# Nanobody design against a bacterial nucleotidyltransferase domain-containing protein

Target sequence: MKRIEDIDTGLKPQVIAAIRGVLLEYPEIESAILYGSRATGQWRRASDIDLTLTGKSLTYARLCEIDYELDELLLPWKIDLSILHQIKNPELVRRIEIDGVLLYEAHTKDETVTPSVSGNTS

Starting nanobody, numbered sequentially along the chain: QVQLQESGGGLVQPGGSLRLSCAASGSTDIIFLMGWYRQPPGKQREWVATINLKGRTFYADSVKGRFAISRDNAKNTVYLQMNDLKPEDTAVYYCNALEFYPYSWGQGTQVTVSS

The predicted pose of the binder on its target:
């Protein structure tokens, strides 16, 4: 899966860092995947942030808490939040698998294997 | 469009402190995020710290515990308190502001950490 640093999503590192700052407070989240127009490079300035979460322990109640905290970032774009394994539309799941961009990944047991994210922007 | 003016850069010894300021003017829109980036010599610009409208802060791992960002919404001013400075903190520091569309940038202020 492509990483957020490799794709022009129209979201600068400070926005990505703010979103990641919320997500890292929830250990149930294994990863967050950006999809839709920002993931495909077809974004407009007002495009939503389409974000889906992975994690076997994620519940609807926890999703509501995360959604509230993301709204409290007071970003100028709407964040459309979902849990990947709860998406019923198989065509949407397929598009996420093909076009999705990894925005956040929780630390794994072997954290020394994955290079850390560098905030390279211009 | 918002105009950003940085100040407070300079030369400091390792272990020293500096406080950067950035004043935003010329905008009637809400500034949702304010923050700091830096460009070390010969490297690409990198994100340092961000503060949102409610004062929630976010930091790059390399500066956590040493740098503190703050914001005065009445003055539209963001501050970066830099403590325990190291030679690798040497960079041009840029203020950044997010209104609805543009990522507005200041001209930068030089910070040099050297013996």
């Amino acid at each position: 899966m492509k990483r957020i640093e490799d794709i022009d999503t129209g979201l600068k590192p400070q926005v990505i860092a703010a979103i990641r700052g919320v997500l890292l407070e929830y250990p149930e989240i294994e990863s967050a995947i950006l999809y839709g127009s920002r993931a495909t490079g077809q974004w407009r300035r007002a495009s939503d942030i389409d974000l889906t979460l992975t994690g076997k322990s994620l519940t609807y109640a926890r999703l509501c808490e995360i959604d509230y905290e993301l709204d409290e970032l007071l970003l100028p774009w709407k964040i459309d939040l979902s849990i990947l394994h709860q998406i019923k539309n198989p065509e949407l799941v397929r598009r996420i698998e093909i076009d999705g961009v990894l925005l956040y990944e929780a630390h794994t047991k072997d954290e020394t294997v994955t290079p850390s994210v560098s905030g390279n922007t211009s | 469009q918002v105009q950003l003016q940085e100040s407070g850069g300079g030369l400091v010894q390792p272990g020293g402190s500096l406080r950067l300021s950035c004043a935003a003017s010329g905008s009637t829109d809400i500034i949702f995020l304010m923050g700091w980036y830096r460009q070390p010599p010969g490297k690409q610009r990198e994100w340092v710290a961000t503060i949102n409208l409610k004062g929630r802060t976010f930091y790059a791992d390399s500066v956590k515990g040493r740098f503190a960002i703050s914001r005065d919404n009445a003055k539209n001013t963001v501050y970066l308190q830099m403590n325990d400075l190291k030679p690798e903190d040497t960079a041009v520091y840029y203020c950044n502001a997010l209104e609805f569309y543009p990522y507005s940038w200041g001209q930068g202020t030089q910070v040099t950490v050297s013996s």

All structures and binding effects here are predicted by computation, and none is an experimental measurement.

## Design 1: Thr50Val and Tyr101Arg

The starting nanobody is the first working design. Its Thr50, in CDR2, packs against target Gln14, while Tyr101, in CDR3, lies against target Arg45. With valine and arginine in their places, the modelled interaction gets weaker, and no reliable pose emerges. Arg101 could repel target Arg45, and valine lacks threonine's hydroxyl, but the two effects cannot be separated.

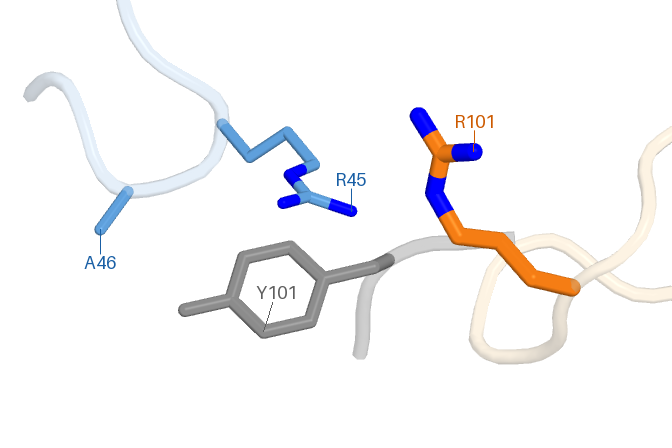
Tyr101Arg overlaid on the earlier pose near target Arg45 and Ala46, with the old side chain gray, the new one orange and target residues blue. Each close-up shows one of several predicted models, with close polar atoms joined by dashes; only those that persist from model to model count as bonds in the text.

## Design 2: Leu53Tyr

Binder Leu53, in CDR2, makes a hydrophobic contact with Leu74 in a target loop. Substituting tyrosine weakens the modelled interaction. The binder's placement becomes uncertain, perhaps because the ring fits against Leu74 less well than a branched aliphatic side chain.

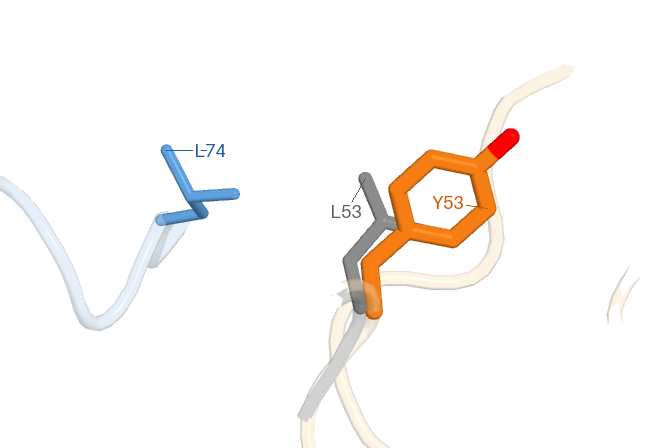
Leu53Tyr beside target Leu74, superimposed on the earlier pose.

## Design 3: Phe100Asp

Phe100, in the binder's CDR3, rests on target Pro76. The modelled interaction is weaker with aspartate here, and the complex has no dependable pose. Aromatic rings stack well against proline, so a short, charged side chain probably gives up useful packing.

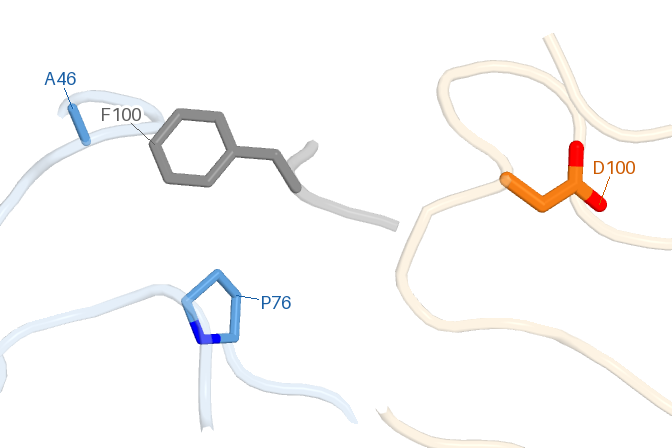
Phe100Asp on the earlier pose, with target Ala46 and Pro76.

## Design 4: Tyr103His

In CDR3, binder Tyr103 hydrogen bonds to the backbone of target Gly10 and packs against target Lys12. Histidine gives a weaker modelled interaction. New contacts cannot be assigned with confidence, but the smaller ring may fall short of the surface that tyrosine reaches.

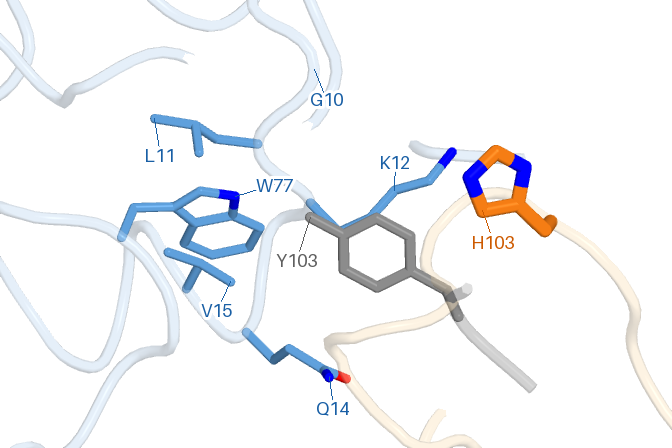
Tyr103His overlaid on the earlier pose among target Gly10, Lys12, Gln14 and Trp77.

## Design 5: Tyr101Phe and Tyr103Arg

These substitutions replace both CDR3 tyrosines, which contact target Arg45 and the Gly10 and Lys12 pair, respectively. Together they weaken the modelled interaction and leave the pose unresolved. Losing a hydroxyl at 101 could contribute, as could exchanging the ring at 103 for a positive charge near target Lys12.

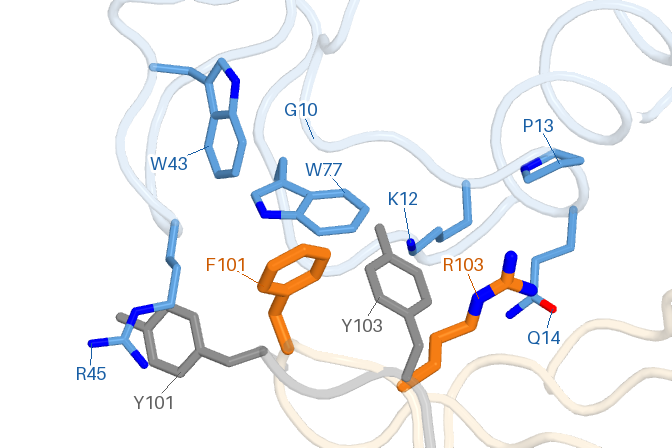
Tyr101Phe and Tyr103Arg on the earlier pose, with target residues including Gly10, Lys12, Arg45 and Trp77.

## Design 6: Phe32Ala

Binder Phe32, in CDR1, lies against target Leu74 and Pro76. When it is trimmed to alanine, the modelled interaction gets weaker. No trustworthy pose remains, which suggests that this particular working design relies on the ring's packing.

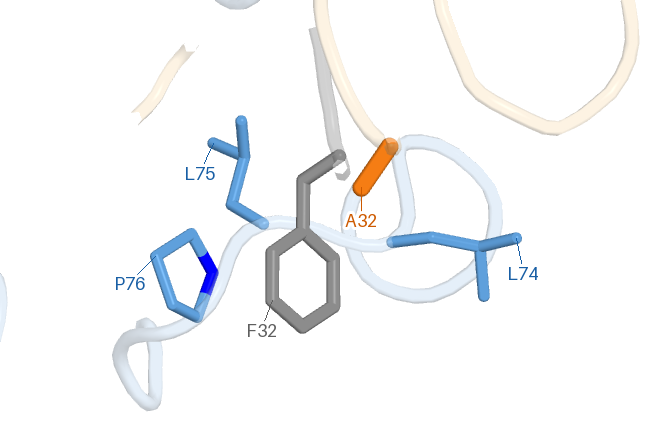
Phe32Ala superimposed on the earlier pose beside target Leu74, Leu75 and Pro76.

## Design 7: Leu53Glu

Glutamate replaces the CDR2 leucine that touches target Leu74. The result is a weaker modelled interaction, with the docking in doubt. A carboxylate is costly to strip of water, and a leucine neighbour probably offers little in return.

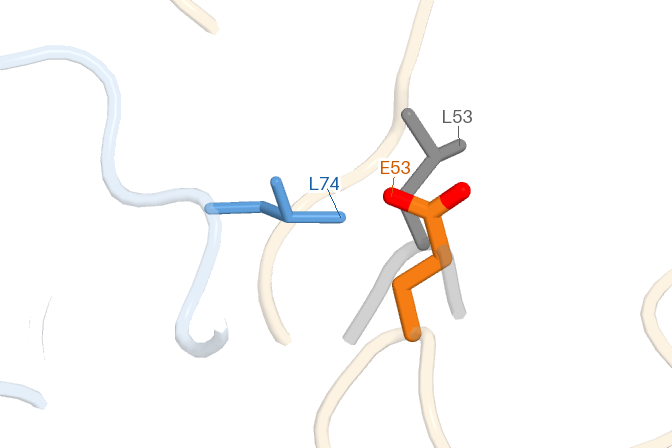
Leu53Glu next to target Leu74.

## Design 8: Lys54Trp and Tyr101Glu

Binder Lys54, in CDR2, forms a salt bridge with target Glu72 and packs against Leu74, while binder Tyr101 contacts target Arg45. Changing them to tryptophan and glutamate makes the modelled interaction weaker, without a settled pose. Tryptophan cannot keep the salt bridge, which may outweigh any attraction between Glu101 and Arg45, although neither substitution is tested alone.

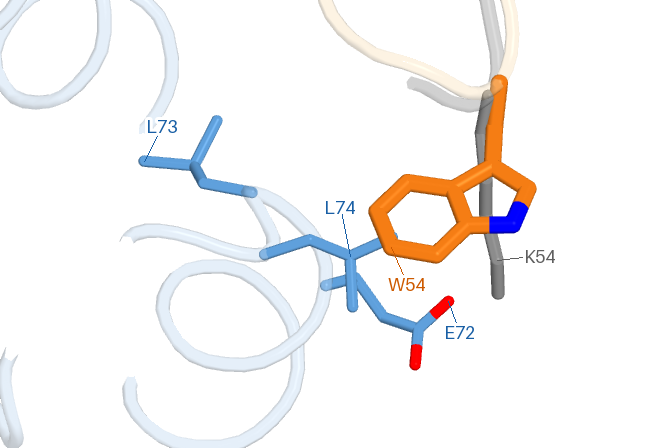
Lys54Trp overlaid on the earlier pose near target Glu72, Leu73 and Leu74.

## Design 9: Leu53Phe

Phenylalanine offers a larger hydrophobic side chain where binder Leu53 meets target Leu74. The modelled interaction weakens, and the pose is unreliable. Since tyrosine and glutamate also fare worse, this site seems to favor leucine's shape as well as its nonpolar character.

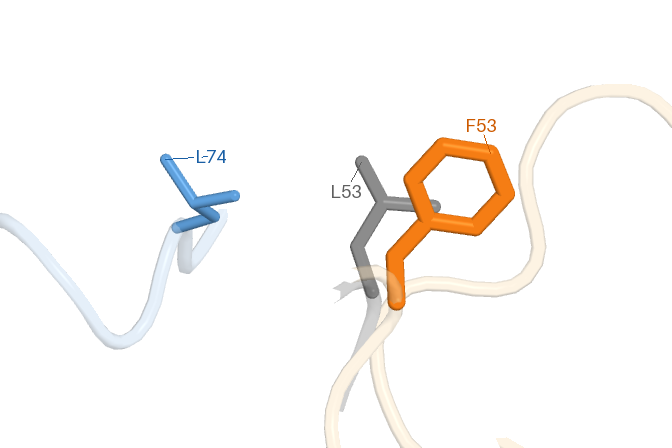
Leu53Phe alongside target Leu74.

## Design 10: Phe32Arg and Leu53Gln

Both original binder residues touch target Leu74, and Phe32 also reaches Pro76. With arginine and glutamine installed, the modelled interaction is weaker and no clear binding arrangement appears. Two polar groups probably suit this hydrophobic loop poorly, though their individual effects are unknown.

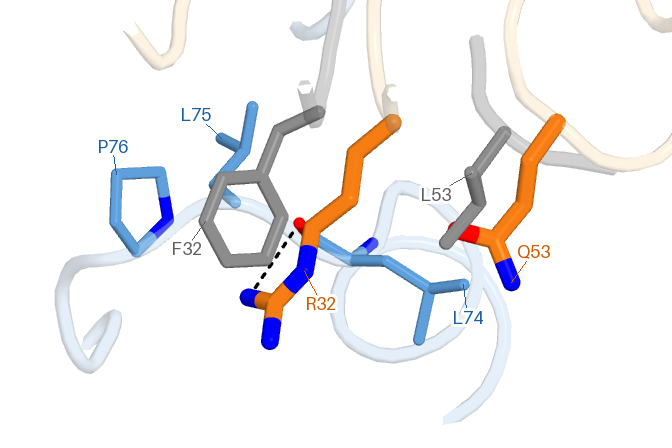
Phe32Arg and Leu53Gln with target Leu74, Leu75 and Pro76.

## Design 11: Phe32Asn

Asparagine takes the place of the CDR1 ring that covers target Leu74 and Pro76. This weakens the modelled interaction, and the binder cannot be placed with confidence. A small amide presumably replaces little of the packing on which this working design depends. The starting sequence remains the working design.

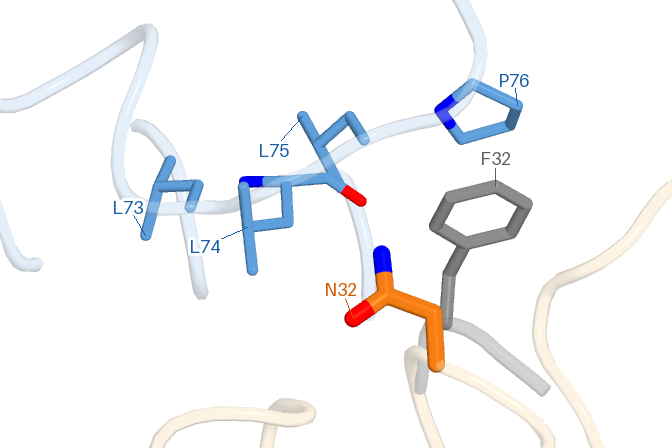
Phe32Asn on the earlier pose, near target Leu73, Leu74, Leu75 and Pro76.

## Design 12: Pro102Asp

Binder Pro102 sits between the CDR3 tyrosines and has no consistent contact with the target. With aspartate here, the modelled interaction gets much stronger. Asp102 forms a salt bridge with target Arg45, and neighbouring binder Tyr101 gains packing against target Pro76 and Trp77. The charge pair probably anchors CDR3, and removing proline's backbone constraint may help the loop settle. This becomes the working design.

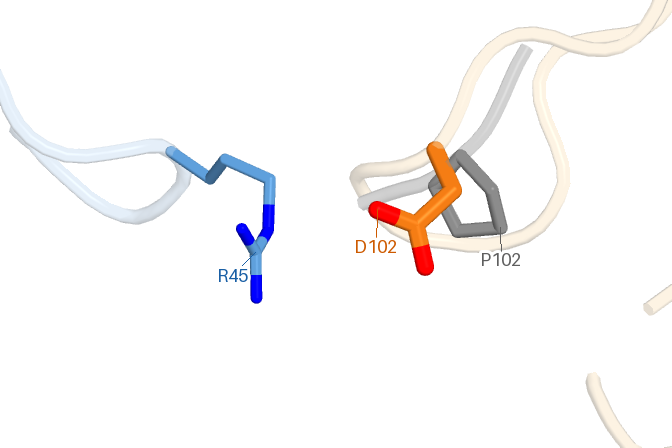
Pro102Asp beside target Arg45.

## Design 13: Lys54Tyr

On the Asp102 background, tyrosine replaces the lysine that pairs with target Glu72 and lies against Leu74. The modelled interaction becomes much weaker. Tyr54 still packs against Leu74, but the salt bridge is gone, as is the distant hydrogen bond from binder Tyr103 to target Gly10. The lost charge pair is the likeliest cause, consistent with the earlier design containing Trp54. Lysine stays.

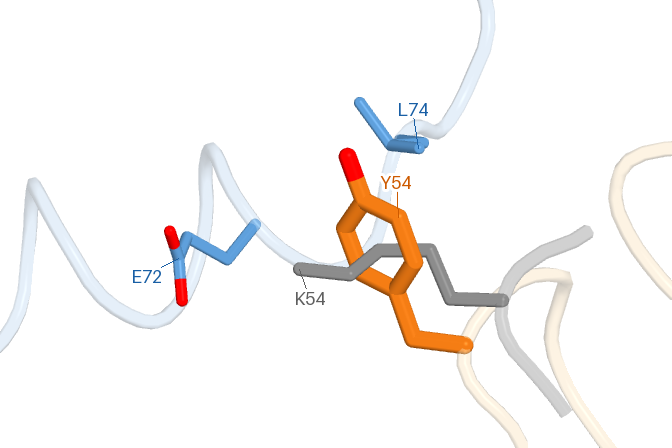
Lys54Tyr with target Glu72 and Leu74.

## Design 14: Asn96His

Binder Asn96, at the base of CDR3, hydrogen bonds to Gln14 in a target helix. Histidine makes the modelled interaction weaker. His96 keeps a hydrogen bond to Gln14 and adds packing against it, so the contacts do not explain the result. The ring may crowd a site already surrounded by binder residues, and asparagine is retained.

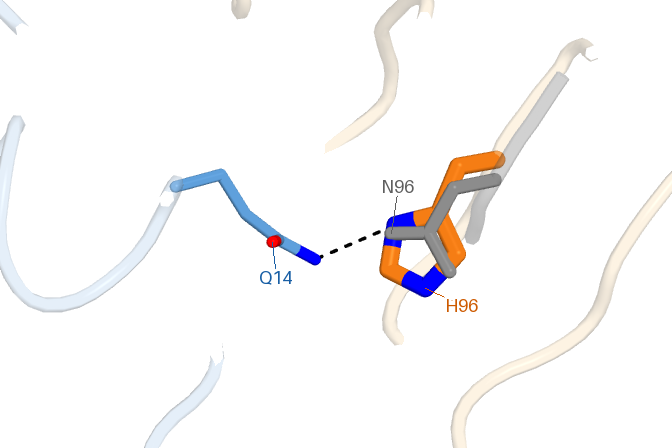
Asn96His next to target Gln14.

## Design 15: Phe32Ala

In the working design, which now carries Asp102, binder Phe32 packs against target Leu74, Leu75 and Pro76. Replacing it with alanine strengthens the modelled interaction, and the substitution is carried forward. Ala32 only grazes Leu74 and Pro76, so added contact is not the explanation.

The same substitution weakened the modelled interaction in design 6, and the two backgrounds differ only at position 102. Perhaps the ring is dispensable once CDR3 is anchored, and removing it makes room around Pro76, where binder Tyr101 now packs.

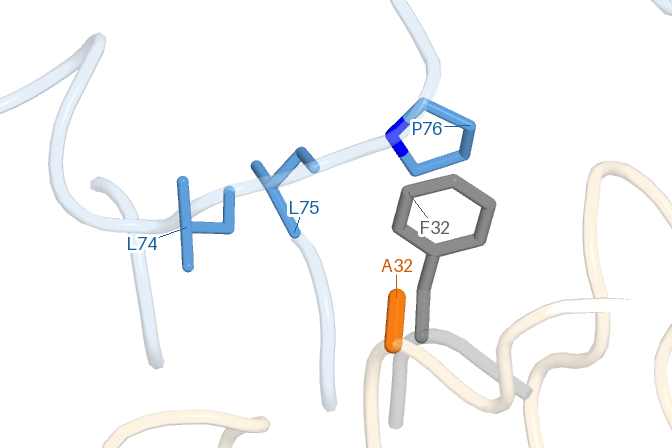
Phe32Ala beside target Leu74, Leu75 and Pro76.

## Design 16: Asn52Ser and Thr57Pro

Both substitutions lie in CDR2, where Asn52 hydrogen bonds to the backbone of target Leu73 and Thr57 makes no lasting target contact. The modelled interaction gets stronger, and the pair joins the working design.

Ser52 only brushes Leu73, and Pro57 also lacks a steady contact. Elsewhere, binder Lys54, Arg56 and Phe100 gain packing against target Glu72, Val22 and Pro76, respectively. Binder Leu98 loses its contact with Pro76, and Tyr103 its hydrogen bond to Gly10. A smaller residue at 52 and a stiffer backbone at 57 may reseat CDR2, but neither can be credited alone.

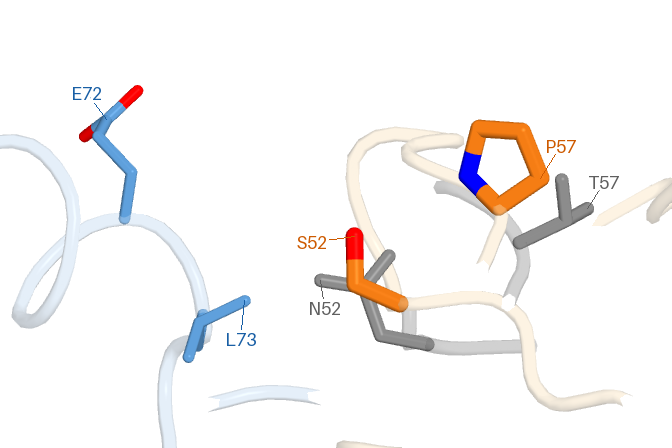
Asn52Ser and Thr57Pro, with target Glu72 and Leu73.

## The resulting nanobody

Design 16 is the best overall, combining Phe32Ala, Asn52Ser, Thr57Pro and Pro102Asp. Its interface is predicted with confidence, and its modelled interaction is much stronger than that of the starting nanobody.

Final sequence: QVQLQESGGGLVQPGGSLRLSCAASGSTDIIALMGWYRQPPGKQREWVATISLKGRPFYADSVKGRFAISRDNAKNTVYLQMNDLKPEDTAVYYCNALEFYDYSWGQGTQVTVSS

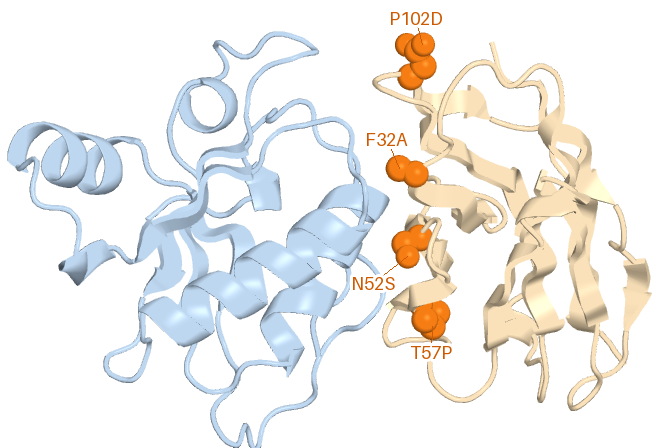
The whole final complex, with the target pale blue, the binder pale orange and side chains that differ from the start as orange spheres.

## What this target wants from a binder

The predictions favor complementary charges at three sites: binder Asp102 with target Arg45, Lys54 with Glu72, and Arg56 with Glu69. Introducing the acid at 102 gives the one large predicted gain, and replacing Lys54 with tyrosine gives a large predicted loss. Position 56 is untested.

Target Gln14 is a hub, taking hydrogen bonds from binder Tyr37 and Asn96 and packing from Leu33, Trp47, Thr50 and Tyr103. The compact amide at 96 is preferred to histidine, and tyrosine at 103, which also contacts target Lys12 and Val15, is likewise preferred to histidine. Binder Phe58 adds aromatic packing against target Ala18, Gly21 and Leu73.

Along the target loop from Leu74 to Trp77, the predictions favor nonpolar side chains of suitable shape: Leu53 on Leu74, Ala32 and Leu33 on Leu75, Leu98 on Trp77, and the rings of Phe100 and Tyr101 on Pro76. Alanine at 32 is favored with Asp102 present, but not in the starting sequence. Ser52 and Pro57 are supported only as a pair.

The predictions argue against aromatic or acidic residues at 53, aspartate at 100 and loss of the positive charge at 54. They also caution against judging a substitution by added contact alone, or assuming that its effect carries over from one background to another.